Designing a minibinder against deoxycytidine triphosphate deaminase

The target is deoxycytidine triphosphate deaminase from leotiomyceta.

Target sequence: MTLPGHALVSRKIINGLVSPSLQVQLFGVDLTLERVLTWTSAGTVDLDNSPPPTNLPPGSYLVEFNETVSVPLDVMGQLFVRSSLFRSGALLSAGVMDAGYTGAVGAMLQVVNPAGLRVYWEARLGQFVFHQMSEPVEGYDGVYQGSTRVG

Starting binder sequence: SLEEFFEKAREIFKTKARALREKLREEGYDDLLIRITEKRKDNTLTKTAIFENDKEEITFTFTFVA

The two are predicted to dock like this:
Amino acid sequence: MTLPGHALVSRKIINGLVSPSLQVQLFGVDLTLERVLTWTSAGTVDLDNSPPPTNLPPGSYLVEFNETVSVPLDVMGQLFVRSSLFRSGALLSAGVMDAGYTGAVGAMLQVVNPAGLRVYWEARLGQFVFHQMSEPVEGYDGVYQGSTRVG
Amino acid sequence: SLEEFFEKAREIFKTKARALREKLREEGYDDLLIRITEKRKDNTLTKTAIFENDKEEITFTFTFVA
């Protein structure tokens, strides 16, 4: 059962919205861009956390959103790219948002457009959708629990 | 530390930029997109918010000195 967007906010599953009237949708909540990071080595070890540039050349980026999550034990989430982004020649990929996770939210932005991608401050790149599971689980116990930053 | 100061300055900047965006919207500038630039030298952080569309470019500069 998919939770409506207003429930994600009222139940405090998603927190730190910048503009609720723009971000709360029928089926989920839009996330707002905070940072664009690049890898300087393999994996996430050496991230450059400069402010988002106006134009991103083709390539892959780790993005961090302003919003954070606190996911109940009986709920899991998914991030979907907004159509304006994939129509601009970019992809947004994320892992499952685990039940029991509390912390920062990130995703991989892949700029495929050979002309690059113009990215604006607090752009809404994707929408978070959450689902009620048939039963609660033990919850996320990974290394990122409680993270205030993606990188 | 200097890094803690700059992180606080960036938070202050976000609050001010959001207020400016809302104020410009109230004044009738509905379609402005925002670019942010940052320049750092010694103990000074300068951040610029540029509000733009096809017709307008409105610039605000904020300077933070540790």

Every structure here is computed, and every effect on binding is a judgement drawn from the predicted interface rather than a measurement.

What happens if I36V trims a side chain on the binder's first strand?

Result: The candidate ranks higher than the starting design and becomes the parent. I36 lies against the target's W121. Valine keeps that contact and also touches the target's P51, while the binder's R21 comes to rest on W121. The shorter side chain may let the binder settle more closely around the tryptophan.

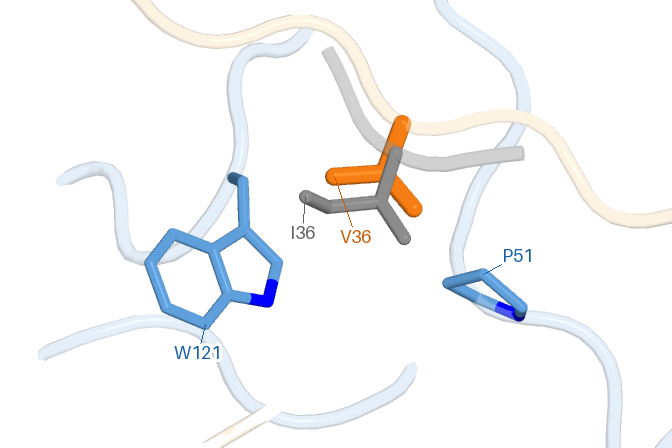
I36V beside target P51 and W121, with the old side chain in gray, the new one in orange and target residues in blue. Dashes in these pictures mark polar contacts in a single prediction; the text goes by what most predictions agree on, which may be fewer bonds.

How does the same strand respond to L33N and I34V together?

Result: The pair is predicted to be helpful, and both mutations are carried forward. Asparagine touches the target's Y120 as leucine did. Valine, like isoleucine, packs against the target's W121 and shares a backbone hydrogen bond with it. The unchanged contacts do not explain the gain, and neither mutation can be credited alone.

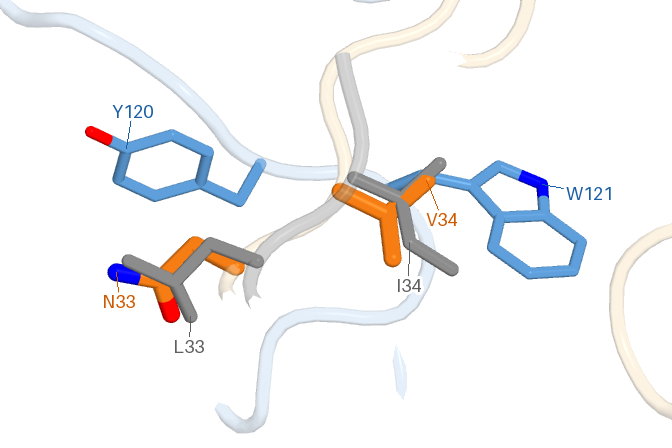
L33N and I34V with target Y120 and W121.

What does K47R do on the binder's second strand?

Result: It ranks about level with the parent, which stays. K47 has no lasting contact with the target, whereas arginine forms a salt bridge with the target's E34, close to the positive target residue R149. The pose shifts: the binder's E7 meets R149, but its R10 nears the target's R35 and R149, its K14 loses a salt bridge to E34, and its R21 leaves W121. The gains and losses seem to cancel.

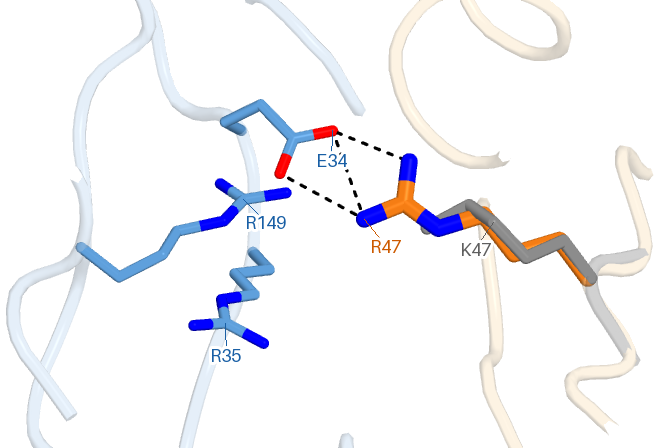
K47R with target E34, R35 and R149, the old binder laid onto the new pose.

Can an aromatic ring replace a charge on the binder's first strand, as in R35Y?

Result: This candidate ranks lower and is set aside. The binder's R35 touches the target's Y120 and sits near the similarly charged R118. Tyrosine removes that repulsion, contacts target residues P53, R118, V119 and Y120, and hydrogen bonds to R118. These look like gains, so the contacts do not account for the drop.

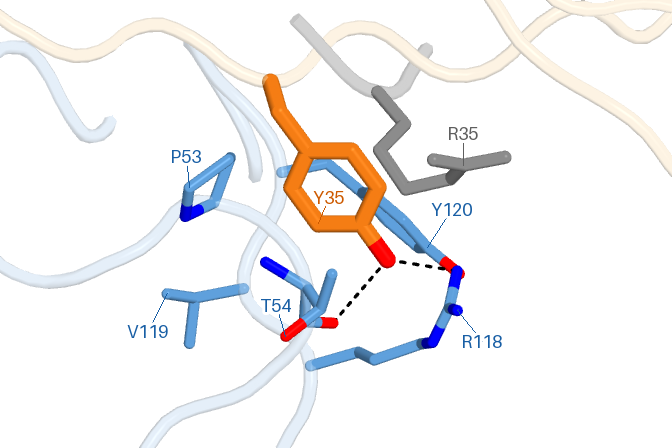
Binder R35Y with target P53, T54, R118, V119 and Y120.

What about V34L, which adds a carbon to a first-strand side chain?

Result: The prediction is that it is very harmful, so valine stays. Leucine keeps both the packing and the backbone hydrogen bond with the target's W121, and the binder's K14 now touches that ring too. No lost contact explains the fall. One possibility is shape: valine and isoleucine branch next to the backbone, which suits a strand, while leucine branches farther out.

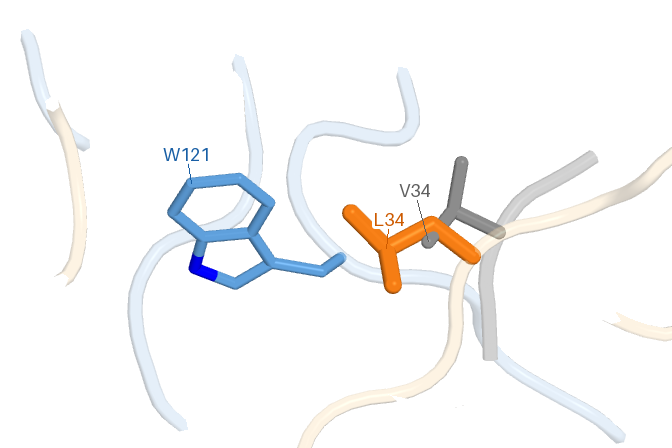
V34L beside target W121.

Suppose R18E reverses a charge on the binder's first helix while E38Y puts a ring on its first strand. What follows?

Result: The candidate ranks far lower, and the parent stands. In the parent, R18 lies against the target's V18, W121 and E122, hydrogen bonds to N66 and forms a salt bridge with E122, while the binder's E38 has no consistent partner. The candidate cannot be placed reliably on the target. A glutamate facing E122 is a plausible cause, though the effects of the two mutations cannot be separated.

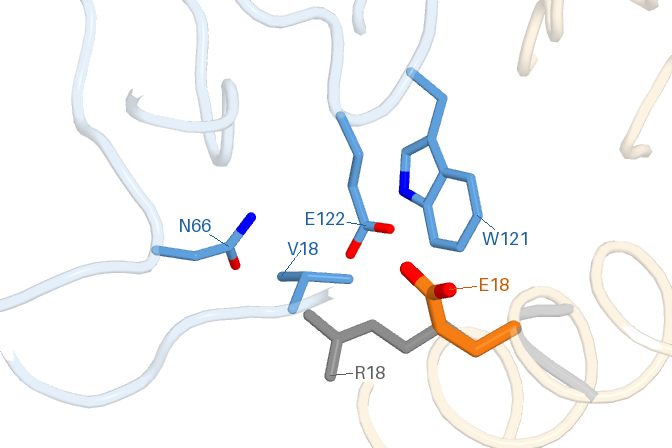
R18E with target V18, N66, W121 and E122, the variant laid onto the earlier design's pose.

How does the binder fare with a hydrophobic R18I on the helix and a shorter E52D on the second strand?

Result: Together they are predicted to be very harmful and leave the binding pose uncertain, so neither is kept. Isoleucine cannot supply R18's hydrogen bond to the target's N66 or its salt bridge to E122. Aspartate keeps the charge of the binder's E52 but may fall short of its salt bridge partner, the target's R118. Either change could be responsible.

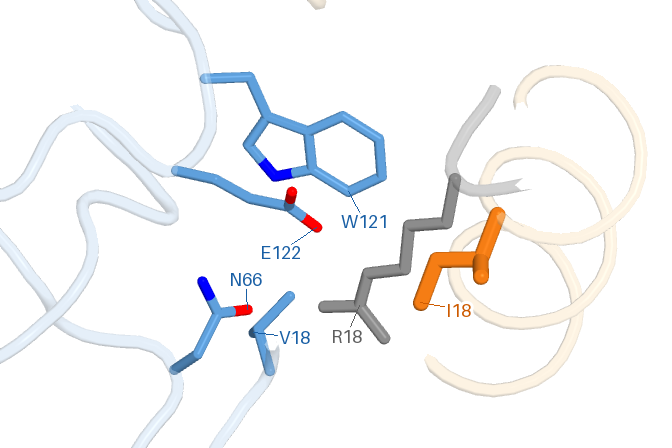
R18I with target V18, N66, W121 and E122.

What is the effect of R21D, one helical turn along from the binder's R18?

Result: It ranks far below the parent and is dropped. R21 rests on the target's W121 and pairs with E122; with aspartate, no dependable pose emerges. A short, negative side chain probably loses the reach to the ring and repels the glutamate that arginine attracted.

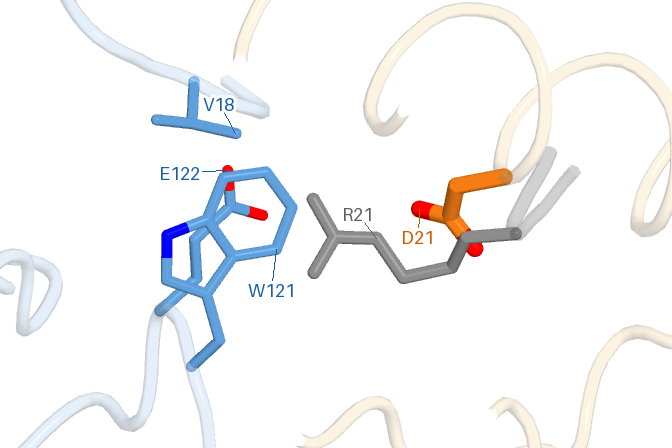
R21D with target V18, W121 and E122.

Could tyrosine do the work of the helix arginine in R18Y?

Result: The mutation is predicted to be very harmful, and R18 stays. Tyrosine can in principle pack against the target's W121 and offer a hydrogen bond to N66, but it has no positive charge for E122 and is much less flexible. The prediction finds no convincing way to dock it.

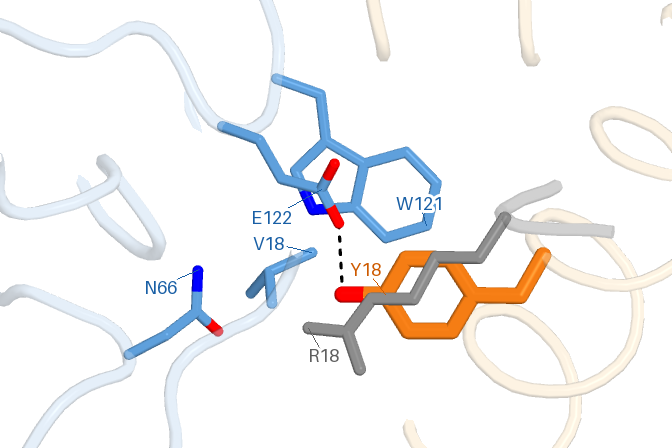
R18Y with target V18, N66, W121 and E122.

What if A17F places a large ring next door on the helix?

Result: The candidate ranks much lower, with no trustworthy pose, and is discarded. The binder's A17 already touches the target's W121 with only a methyl group. The helix therefore runs close to the tryptophan, and phenylalanine likely has too little room.

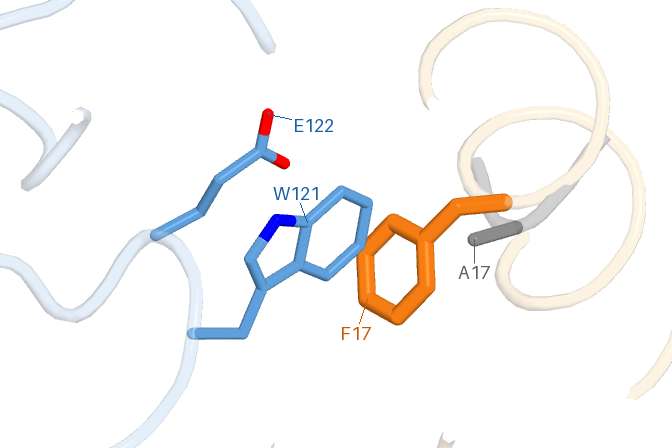
A17F with target W121 and E122, the variant laid onto the earlier design's pose.

Is lysine interchangeable with arginine on this helix, as R18K would have it?

Result: R18K ranks far lower and is not adopted. Although the positive charge survives, the pose becomes uncertain. Arginine's flat guanidinium group can lie against a ring and donate hydrogen bonds in several directions, which may be how it serves the target's W121, N66 and E122 at once. Lysine, like the other replacements tried here, lacks that combination.

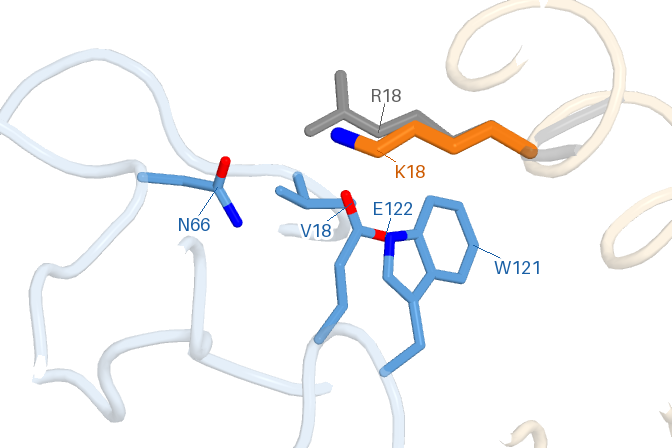
R18K with target V18, N66, W121 and E122, the variant laid onto the earlier design's pose.

How does K14Y, earlier in the same helix, compare with the parent?

Result: It is predicted to do great harm, so lysine remains. The binder's K14 forms a salt bridge with the target's E34, and with tyrosine the complex has no well-defined arrangement. The lost charge may matter, as may a rigid ring in place of a slender chain.

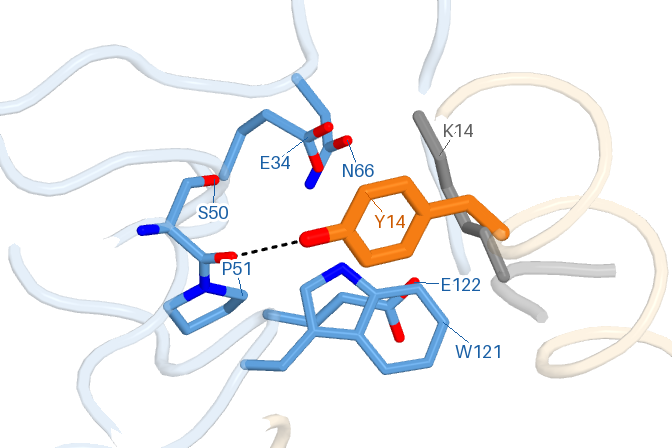
K14Y with target E34, S50, P51, N66, W121 and E122.

What comes of combining R21L on the helix with N33Y on the first strand?

Result: The combination ranks far lower and is left behind, again without a reliable pose. Leucine gives up R21's salt bridge to the target's E122, and tyrosine adds bulk where N33 meets the target's Y120. Losing the positive charge would fit what R21D shows, but N33Y may share the blame.

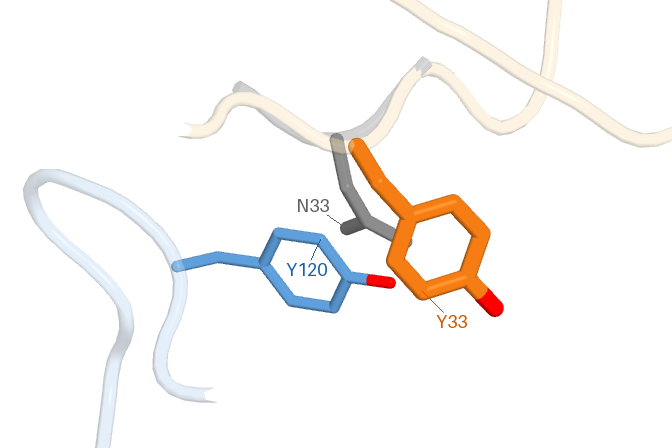
N33Y beside target Y120, the variant laid onto the earlier design's pose.

Does anything change when E7N removes a charge near the start of the helix?

Result: The mutation is predicted to be harmless but brings no benefit, so the parent is retained. The binder's E7 only grazes the target's R149, and asparagine makes no lasting contact. In this pose there seems to be little to lose.

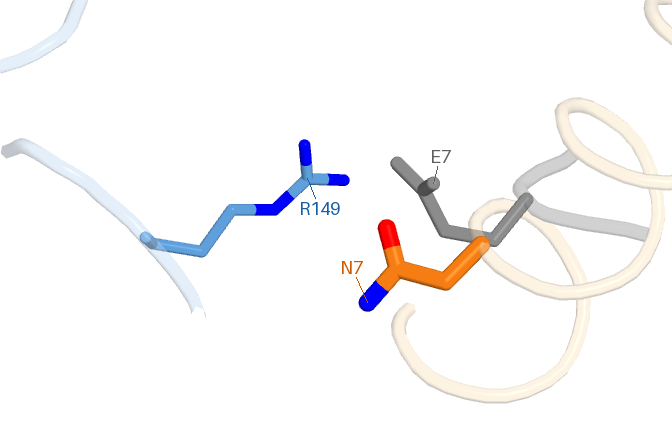
E7N near target R149.

What happens when R35A cuts the binder's first-strand arginine back to a methyl group?

Result: The candidate ranks higher and takes over as the parent. The arginine touched the target's Y120 and stood near its positive R118; alanine touches T54 instead. Elsewhere the binder's E7 meets R149, its R10 nears the target's R35 and R149, and its R18 and R21 slip off V18 and W121 respectively. Relief of repulsion cannot be the whole story, since tyrosine also removed the charge and ranked lower. Small size is the likelier advantage.

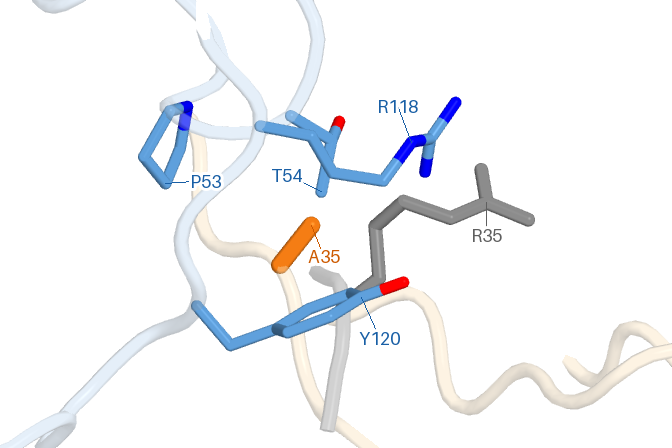
Binder R35A with target P53, T54, R118 and Y120.

How does R18Y behave in this new parent?

Result: Once more it is predicted to be very harmful and is rejected. Here R18 packs against the target's W121 and forms a salt bridge with E122, and with tyrosine no credible pose is found. The need for arginine appears to persist after the change on the strand.

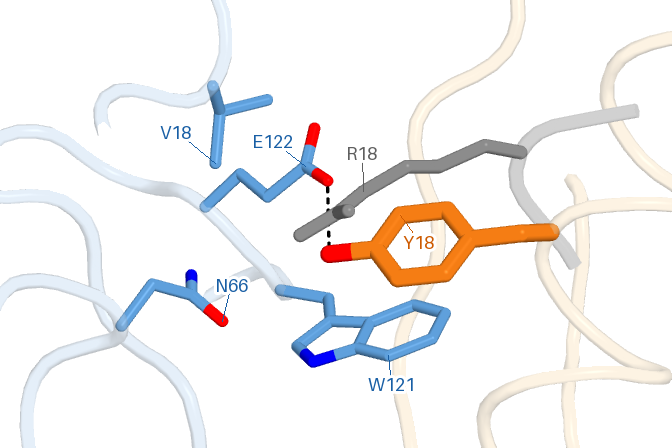
R18Y in the new parent, with target V18, N66, W121 and E122.

What does a phenyl ring do farther along the first strand, with T37F?

Result: It ranks lower, and threonine stays. The binder's T37 lies against the target's P52. Phenylalanine contacts T54 instead, while the binder's R18 regains its contact with the target's V18. As at binder position 35, a large ring may fit poorly against this proline-rich loop.

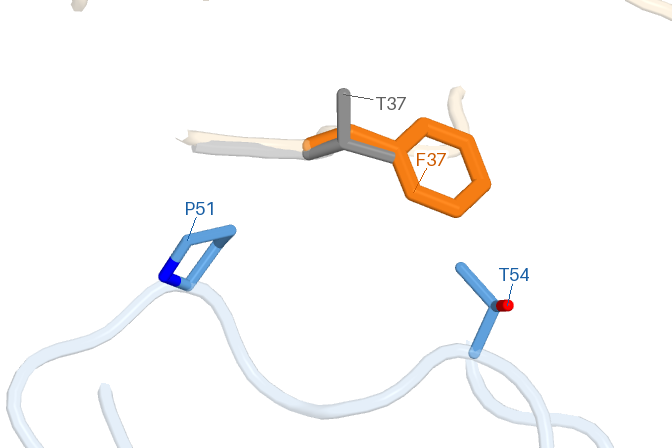
T37F with target P51 and T54, the old binder laid onto the new pose.

And K47R on the second strand, now that the binder carries A35?

Result: This time it is predicted to be helpful, and the candidate becomes the parent. Where lysine had no regular partner, arginine forms a salt bridge with the target's E34, despite lying near the target's positive R35 and R149. The binder's K14 gives up its own bridge to E34 and nears R149. Much the same trade was neutral before, and the two parents differ only by R35A. That mutation may have positioned the binder to benefit, though the contacts do not show how.

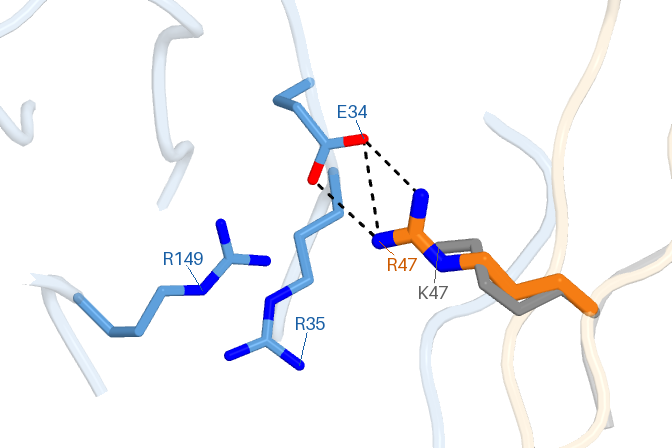
K47R in the parent carrying A35, with target E34, R35 and R149.

This candidate is the best overall. It carries L33N, I34V, R35A, I36V and K47R, ranks far higher than the starting design, and has a confidently predicted interface.

Final binder sequence: SLEEFFEKAREIFKTKARALREKLREEGYDDLNVAVTEKRKDNTLTRTAIFENDKEEITFTFTFVA

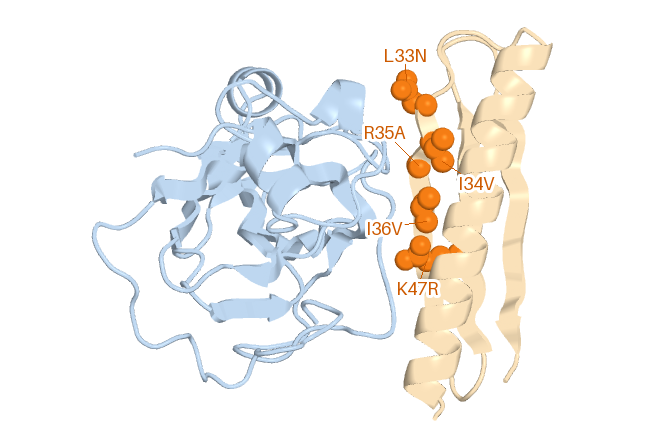
The whole final complex, with the target in pale blue, the binder in pale orange and side chains that differ from the start as orange spheres.

So what does this target want from a binder? The predictions favor a close fit around its W121, made by the binder's F13, K14, A17 and R18 on the helix and V34 and V36 on the strand, with a backbone hydrogen bond from position 34. They favor a small residue at 17 and valine at 34 and 36. They also favor arginines at 18 and 21 facing the target's E122, with R18 reaching N66 as well. Even lysine is a poor substitute at 18.

Along the target's proline-rich loop, the predictions prefer compact side chains: the binder's A35 against T54 and T37 against P52. Around this core, the binder's R47 pairs with the target's E34, a benefit seen only with A35 present, and its N33 touches Y120. The final model also pairs the binder's E52 with the target's R118, E38 with R35, R40 with D48 and E7 with R149, although the value of these salt bridges is not isolated in that design.

The changes to avoid, on these predictions, are aromatic rings at binder positions 14, 17, 18, 35 and 37, leucine at 34, and the loss of either arginine facing E122. Side chains that fit closely and complement the target's charges are favored over bulk that merely adds contacts.